Tuning a minibinder against a fungal glutaredoxin domain

The surface that this binder covers, on a glutaredoxin domain-containing protein from Suillineae, is made of loops and the helices beside them. The loops present an arginine, prolines and exposed backbone, while the helices add aromatic rings and a polar, acidic edge. The 78-residue minibinder meets this surface mainly with its second and third helices.

Target sequence: MDSKQIQEFVDNSLKDNGLVVFIRTSPSCYFCQQALRFLRQYPELHGKSIDLSETGEQQAIISYLGSLPGSAPTFPRVFANKELIGGYSDLESLGVSGIKAIIQKV

Starting binder sequence: LLEELRRELSPAALEDVFSEAELIMNSAGDDPERFRAWVLRYLRLLVRHGVITRRNARMLYMVFREEYMRRVRRRRAQ

Co-folded model of the target and the binder:
């Protein structure tokens, strides 16, 4: 994929989803599993996980995500209301209430 | 250090941690303070969750710092 195609992939992933988490499963990722557990525990958030291991373009998408401002370069990568909010520690810190507040903003 | 880490951590845990360290090194570029801040934050989070010990974290940091600095020196020599 070229850089435009990567940007479109990420934008389309965020388009209709208030909470999106980019994860990897190969190699395994401890904090990705913690994030998935969080999404399962709070289905009212309607969070979507996207496994970059399945795309075939892992490294390119990871590099693009790592170039975004305010971004720690680790997995998972958490977006709320189309904005990068960080990784698992940020999801944990905000909790259900914090995420709801972000998702409900216009 | 690496051989001791291989005895103490599963191959899956090492692969996980080394993959994240790779991302941090690439994103930090030639900014050693950014590298240090990000890698220590990540390792401390692993310790807090009981994934690795504080001793594991110290050993991992030394391995990652040595590799990061090697890459920085290599880029500056080009």
């Amino acid at each position: 994929m070229d850089s435009k195609q990567i940007q479109e992939f990420v934008d389309n992933s965020l388009k209709d989803n208030g909470l999106v988490v980019f994860i990897r499963t190969s190699p395994s990722c401890y904090f990705c599993q913690q994030a998935l557990r969080f999404l399962r525990q709070y289905p009212e958030l309607h969070g979507k996980s996207i496994d970059l291991s399945e795309t075939g373009e892992q490294q390119a998408i990871i590099s693009y995500l790592g170039s975004l401002p305010g971004s720690a370069p680790t997995f998972p990568r958490v977006f709320a209301n189309k904005e990068l909010i960080g990784g698992y520690s940020d999801l944990e810190s905000l909790g259900v209430s914090g995420i709801k507040a972000i998702i409900q903003k216009v | 250090l690496l051989e001791e880490l291989r005895r103490e951590l599963s191959p899956a845990a090492l692969e996980d941690v080394f993959s994240e360290a790779e991302l941090i090194m690439n994103s930090a570029g030639d900014d050693p303070e950014r590298f240090r801040a990000w890698v220590l934050r990540y390792l401390r989070l692993l310790v807090r969750h009981g994934v690795i010990t504080r001793r594991n974290a110290r050993m991992l940091y030394m391995v990652f710092r040595e590799e990061y600095m090697r890459r920085v020196r290599r880029r500056r020599a080009q």

The binder's second helix lies against the target loops carrying Arg24, Pro27 to Cys29 and Pro73 to Phe75. Its third helix covers target Phe31 and reaches Ser89, Asp90 and Glu92. All structures and binding effects here are computed, so experiments might show something different. Each trial makes one or more replacements in the template, the best binder so far, and is compared with it.

Trial 1 makes L45D in the third helix, where Leu45 rests against target Phe31 and Ser89. Predicted affinity is higher, and the variant becomes the template. Asp45 keeps the Phe31 contact and adds a hydrogen bond to Ser89, suggesting that a short polar side chain suits this boundary between a ring and a hydroxyl group.

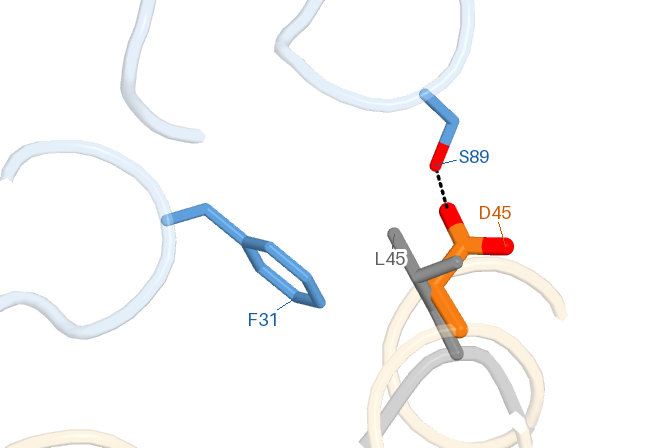
L45D beside target Phe31 and Ser89, with the old side chain in gray, the new one in orange and target residues in blue. Each close-up shows one of several predicted models, with close polar atoms joined by dashes; a bond that most other predictions lack is treated as absent in the text.

Trial 2 pairs E15V with E20Y in the second helix. Glu15 touches target Pro27 and hydrogen-bonds to the Ser28 backbone, while Glu20 forms a salt bridge with target Arg24, touches Thr74 and bonds to the Phe75 backbone. Predicted binding is much weaker. Val15 loses its backbone bond, Tyr20 keeps its own but loses the salt bridge, and binder Asp45 no longer bonds to target Ser89. These polar losses may add up.

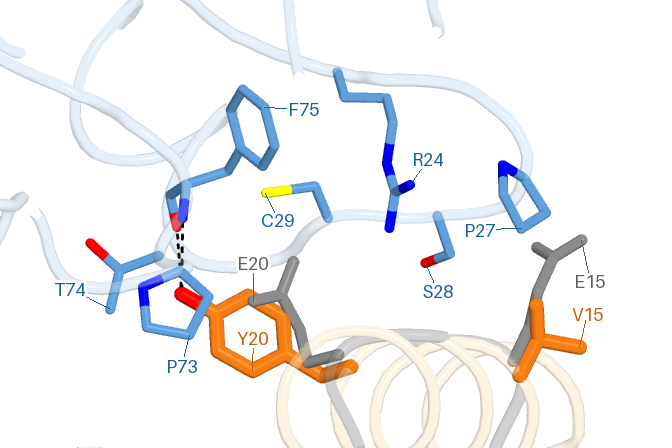
E20Y and E15V, with target Arg24, Pro27, Ser28 and Phe75.

Trial 3 combines E20D, which shortens the acid paired with target Arg24, and L23F, which enlarges a second-helix leucine lying against target Ile62 and Phe75. Predicted affinity is far lower. The binder cannot be placed reliably, so there are no new contacts to explain the result.

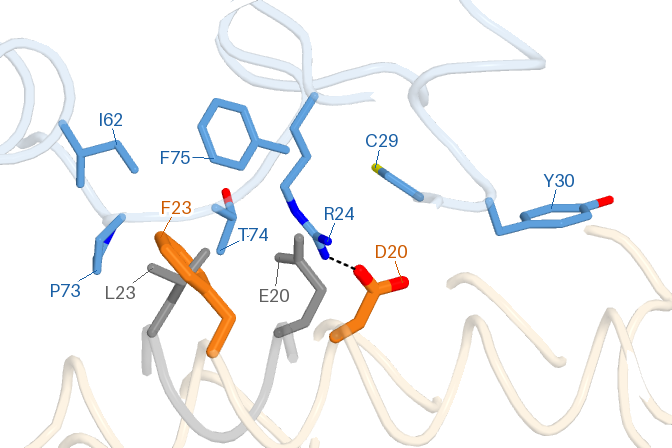
L23F and E20D, with target Arg24, Ile62 and Phe75.

Trial 4 makes W38I and L46R in the third helix and V51I in the following loop. Trp38 covers target Ala72 and Pro73, Leu46 meets target Phe31, and Val51 meets target Tyr30. Predicted binding is much weaker, and no dependable arrangement of the complex emerges. Removing a broad ring or putting a charge beside Phe31 could be costly, but both ideas are conjecture.

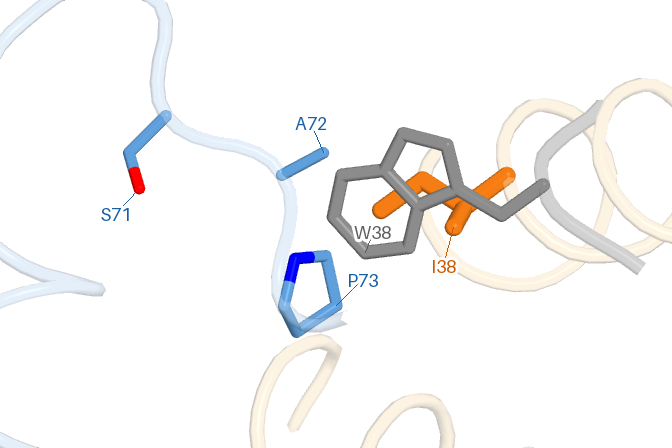
W38I, with target Ser71, Ala72 and Pro73.

Trial 5 brings together E15V, D16N and V51I. Asp16, in the second helix, sits against target Ser28 and Cys29 and hydrogen-bonds to the Tyr30 backbone; Glu15 contacts target Pro27 and Ser28, and Val51 target Tyr30. The result is a far lower predicted affinity. Asn16 bonds to the Ser28 backbone instead, Val15 only grazes Pro27, and Ile51 stays on Tyr30. A looser hold on this target loop is a likely cause, though no single replacement can be blamed.

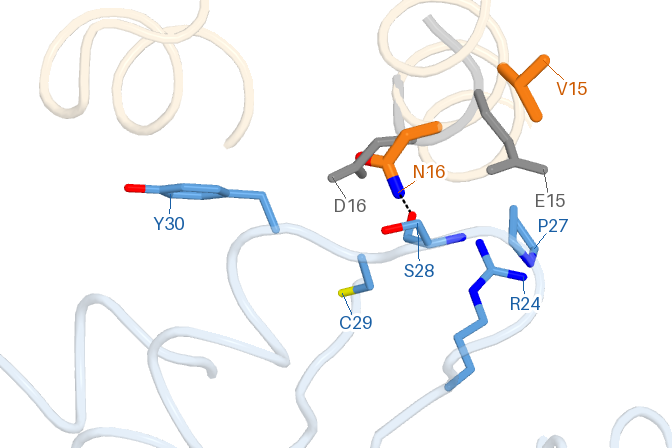
D16N and E15V, with target Arg24 and Pro27 to Tyr30.

Trial 6 introduces D16E, Y42E and D45E. Asp16 bonds to the target's Tyr30 backbone, while Tyr42 and Asp45 in the third helix both touch target Phe31, with Asp45 also bonding to Ser89. Predicted binding is weaker. Glu16 preserves the backbone bond, but Glu42 hardly reaches Phe31, and Glu45 loses the Ser89 bond and approaches target Glu92. Poorer ring packing and repulsion between acids probably contribute.

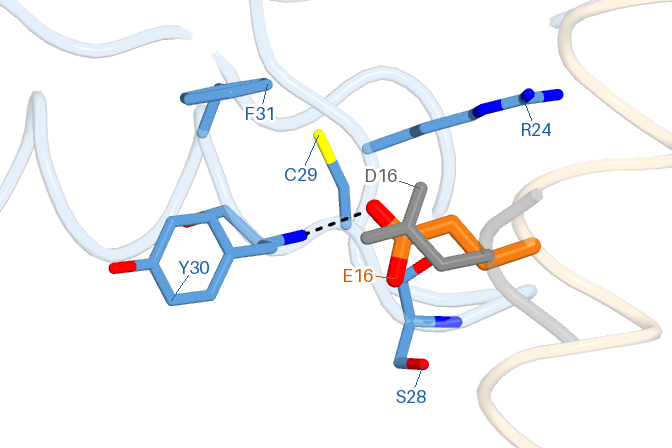
D16E, with target Ser28, Cys29 and Tyr30.

Trial 7 makes E20Q and V39L. Glu20 pairs with target Arg24 and bonds to the Phe75 backbone, whereas Val39 in the third helix has no lasting target contact. Predicted affinity is higher, and both replacements enter the template. Gln20 gives up the salt bridge but keeps the backbone bond and lies against target Thr74 and Phe75. Binder Ser19 now bonds to target Arg24 and binder Leu23 reaches target Pro73, which may compensate. Leu39 stays off the interface, though an indirect effect is possible.

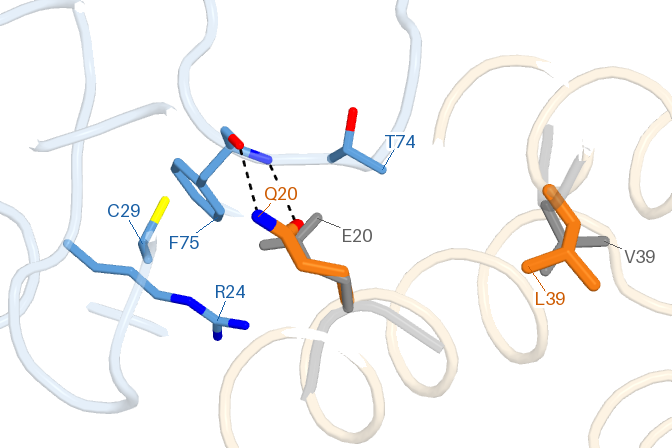
E20Q and V39L, with target Arg24, Thr74 and Phe75.

Trial 8 tests D16A alone, at the aspartate that touches target Ser28 and Cys29 and bonds to the Tyr30 backbone. Predicted binding becomes much weaker. Ala16 merely brushes Ser28, and binder Glu15 also loses its bond to that residue's backbone. A carboxylate can accept a hydrogen bond from an exposed amide at the start of a helix, where target Tyr30 sits. A methyl group cannot, which probably explains much of the loss.

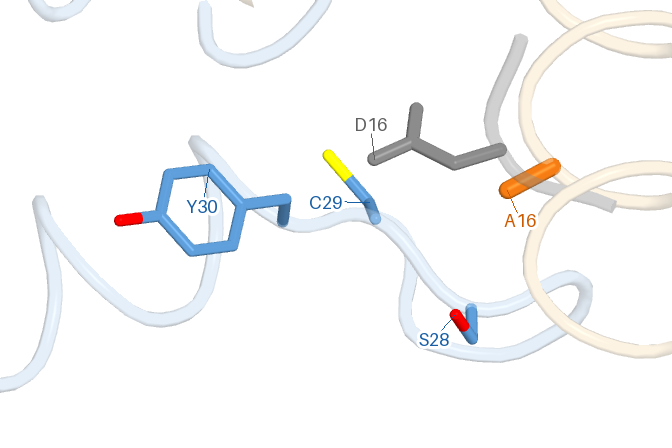
D16A, with target Ser28, Cys29 and Tyr30.

Trial 9 combines L23Y, I24H and L46Y. Leu23 nestles among target Arg24, Ile62, Pro73 and Phe75, binder Ile24 touches target Pro73 and Thr74, and Leu46 touches target Phe31. Predicted affinity is far lower, even though Tyr23 adds hydrogen bonds to target Arg24 and Gln58. Tyr46 stays on Phe31, while binder His24 and Gln20 both lose contact with Thr74. The larger rings may fit poorly, and new hydrogen bonds need not repay the cost of taking polar groups out of water.

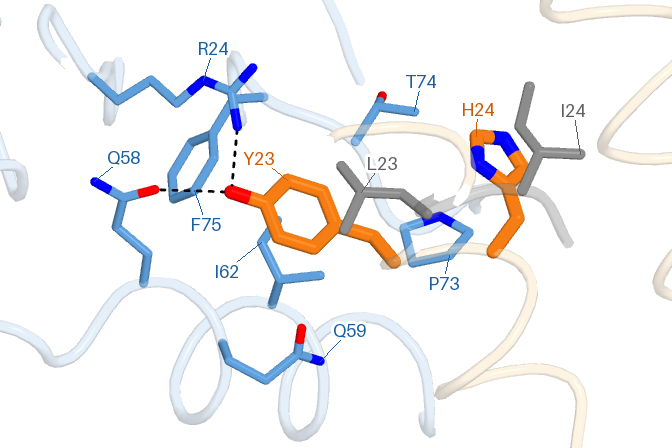
L23Y and I24H, with target Arg24, Gln58, Ile62 and Pro73 to Phe75.

Trial 10 makes S19E, Q20E and W38Q. Ser19 bonds to target Arg24 and touches Pro27, Gln20 lies on target Thr74 and Phe75, and Trp38 covers target Ala72 and Pro73. Predicted binding is stronger, so this becomes the template. Glu19 rests against Arg24 and Pro27, and the smaller Gln38 still reaches Pro73. Glu20 keeps the Phe75 backbone bond, and both it and binder Asp16 form salt bridges with Arg24. Surrounding the arginine with acids plausibly helps, although the replacements are not tested separately.

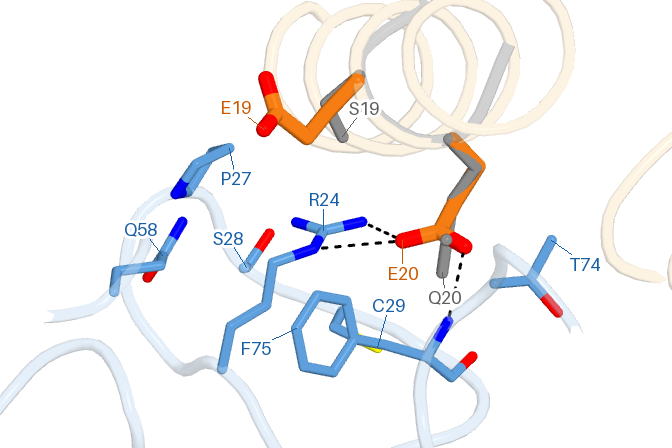
Q20E and S19E, with target Arg24, Pro27, Thr74 and Phe75.

Trial 11 pairs E20T with Y42E. Glu20 links target Arg24 to the Phe75 backbone, and Tyr42 leans on target Phe31. This variant has lower predicted affinity. Thr20 hydrogen-bonds to Arg24 and touches target Thr74, but has neither the salt bridge nor the backbone bond, presumably because it is neutral and short. Glu42 still meets Phe31, though an acid is probably a poorer partner for that ring.

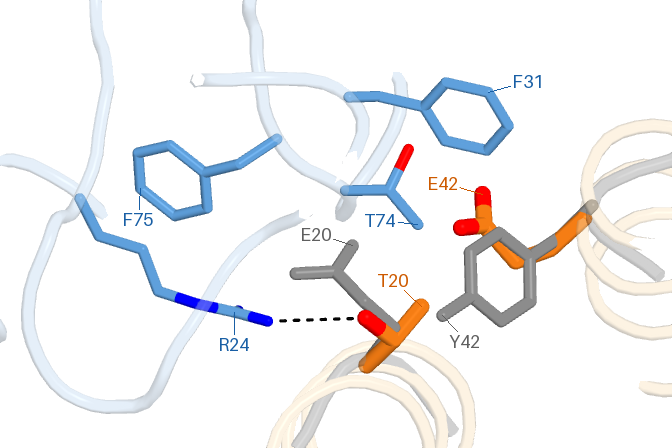
E20T and Y42E, with target Arg24, Phe31, Thr74 and Phe75.

Trial 12 makes L23M and R48K. Leu23 contacts target Ile62, Pro73 and Phe75, and Arg48 in the third helix forms a salt bridge with target Glu92. Predicted binding is weaker. Met23 retains only Phe75, and Lys48 scarcely reaches Glu92. Each replacement keeps its chemical class, so shape and reach appear to matter at one or both sites.

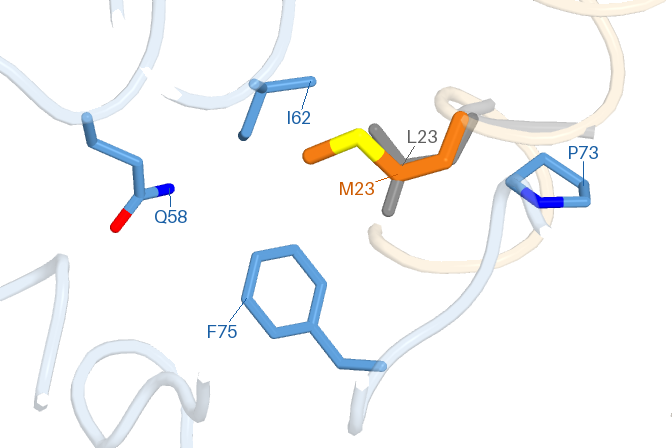
L23M, with target Gln58, Ile62, Pro73 and Phe75.

Trial 13 combines D16S, E20Q and R34K. Asp16 and Glu20 both pair with target Arg24 and bond to target backbone, while Arg34 in the third helix just skims target Ser71. Predicted affinity comes out much lower. Ser16 bonds to the backbone of target Ser28 instead of Tyr30, Gln20 keeps its backbone bond, and Lys34 makes no stable contact. Binder Glu19 takes over the pairing with Arg24. Since E20Q was part of an earlier gain and D16A alone was costly, losing Asp16 is the likeliest cause.

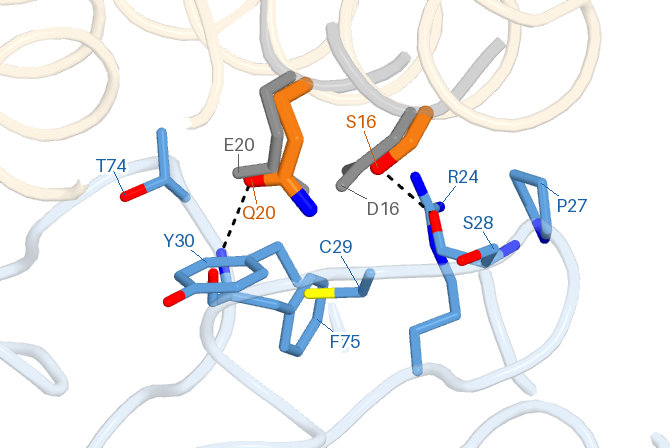
E20Q and D16S, with target Arg24, Ser28, Tyr30 and Phe75.

Trial 14 makes Y42V and D45W, at residues that both touch target Phe31, with Asp45 also bonding to target Ser89. Predicted binding is far weaker. The binder's placement is too uncertain to read contacts from. Valine may cover Phe31 poorly, and tryptophan may be too bulky for the space beside Ser89.

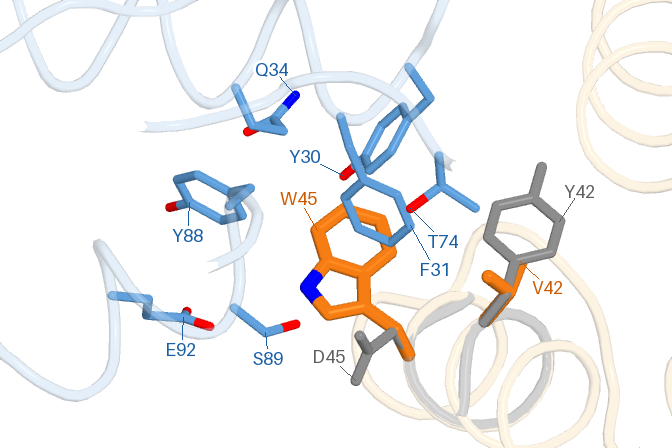
D45W and Y42V laid onto the earlier design's pose, with target Tyr30, Phe31, Tyr88 and Ser89.

Trial 15 joins E20G to R34K. Glu20 contacts target Arg24, Thr74 and Phe75, whereas Arg34 only brushes target Ser71. The pair gives much lower predicted affinity. Gly20 keeps just faint contact, Lys34 has no steady partner, and binder Tyr42 slips off target Phe31. Glycine is the more likely cause, since it removes a well-connected side chain and tends to destabilize helices.

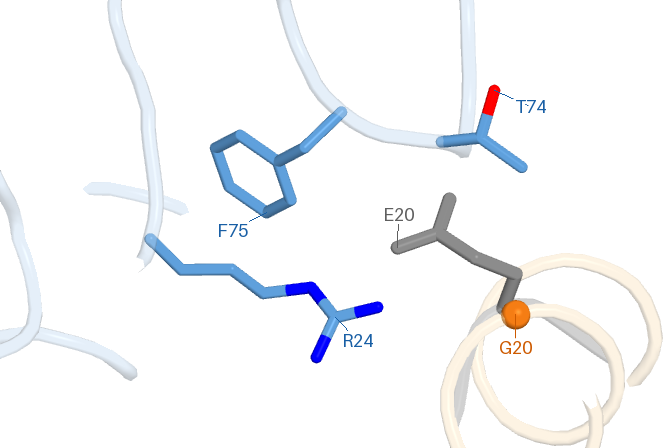
E20G, with target Arg24, Thr74 and Phe75.

Trial 16 tests R41K in the third helix, where Arg41 forms a salt bridge with target Asp90. Predicted affinity is essentially unchanged, and the template keeps its arginine. Lys41 preserves the salt bridge and adds a hydrogen bond to target Ser89, suggesting that either positive side chain serves here.

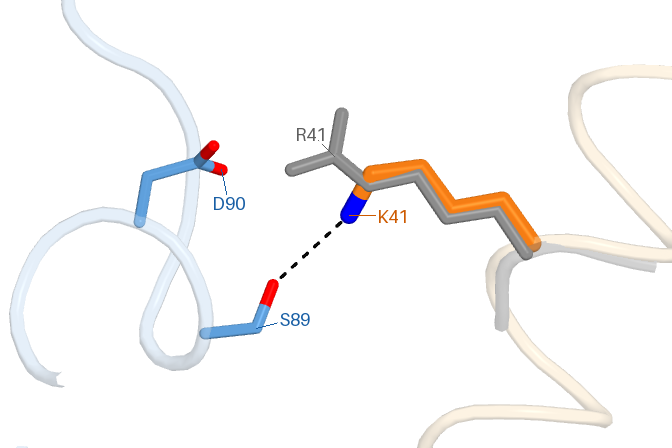
R41K, with target Ser89 and Asp90.

Trial 17 makes E19Q and L46E. Glu19 lies against target Arg24 and Pro27, and Leu46 against target Phe31. Predicted binding is weaker. Both new residues keep the same neighbours, so the contacts do not explain it. Less negative charge near Arg24, or a new charge against Phe31, might be responsible.

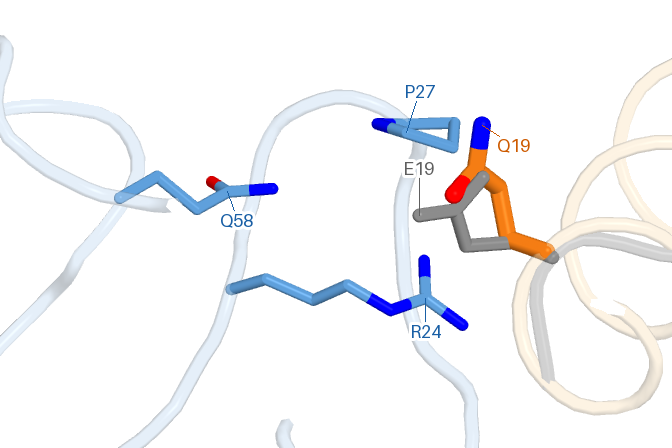
E19Q, with target Arg24, Pro27 and Gln58.

Trial 18 pairs E15Q with S27A in the second helix, where Glu15 touches target Pro27 and binder Ser27 touches target Pro73. Predicted affinity is lower. Ala27 stays on Pro73, but Gln15 no longer holds a steady contact. That loss may matter, although an effect of removing the serine hydroxyl cannot be excluded.

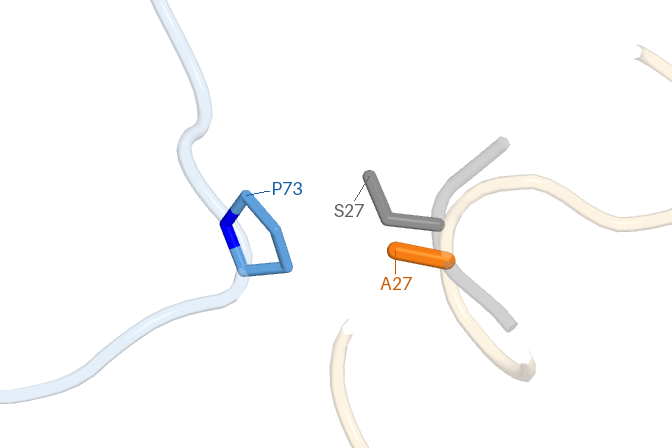
S27A, with target Pro73.

The best design overall is the template from trial 10, whose predicted binding is much stronger than that of the starting binder and whose interface is modelled with confidence. It carries S19E, W38Q, V39L and L45D, with position 20 back at its original glutamate.

Final binder sequence: LLEELRRELSPAALEDVFEEAELIMNSAGDDPERFRAQLLRYLRDLVRHGVITRRNARMLYMVFREEYMRRVRRRRAQ

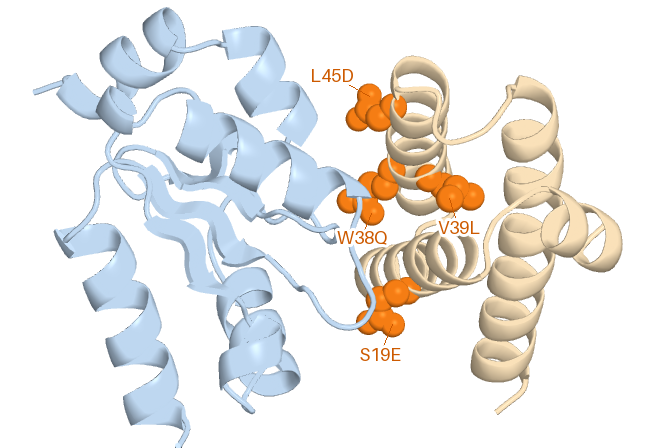
The whole final complex, with the target in pale blue, the binder in pale orange and the side chains that differ from the start as orange spheres.

The predictions favor a binder whose second helix presents acids to target Arg24 and the exposed backbone nearby. Binder Asp16 has the clearest support, fitting against target Ser28 and Cys29 and bonding to the Tyr30 backbone. Binder position 20 does best with glutamate or glutamine, both slender and long enough to reach the target's Phe75 backbone. Glutamates at binder positions 15 and 19, and leucine at 23 against target Ile62 and Phe75, also appear favored, though that evidence comes from combined replacements.

On the third helix, the predictions favor aspartate at position 45 for its apparent fit with target Ser89 and, less certainly, Tyr42 and Leu46 as uncharged cover for target Phe31. Arginine or lysine at binder position 41 can pair with target Asp90, while arginine at 48 reaches target Glu92 better than lysine does. The changes to avoid are those that accompany weaker predicted binding: removing the acid at binder position 16, shortening residue 20, putting large rings at 20, 23 or 45, and placing charges at 42 or 46.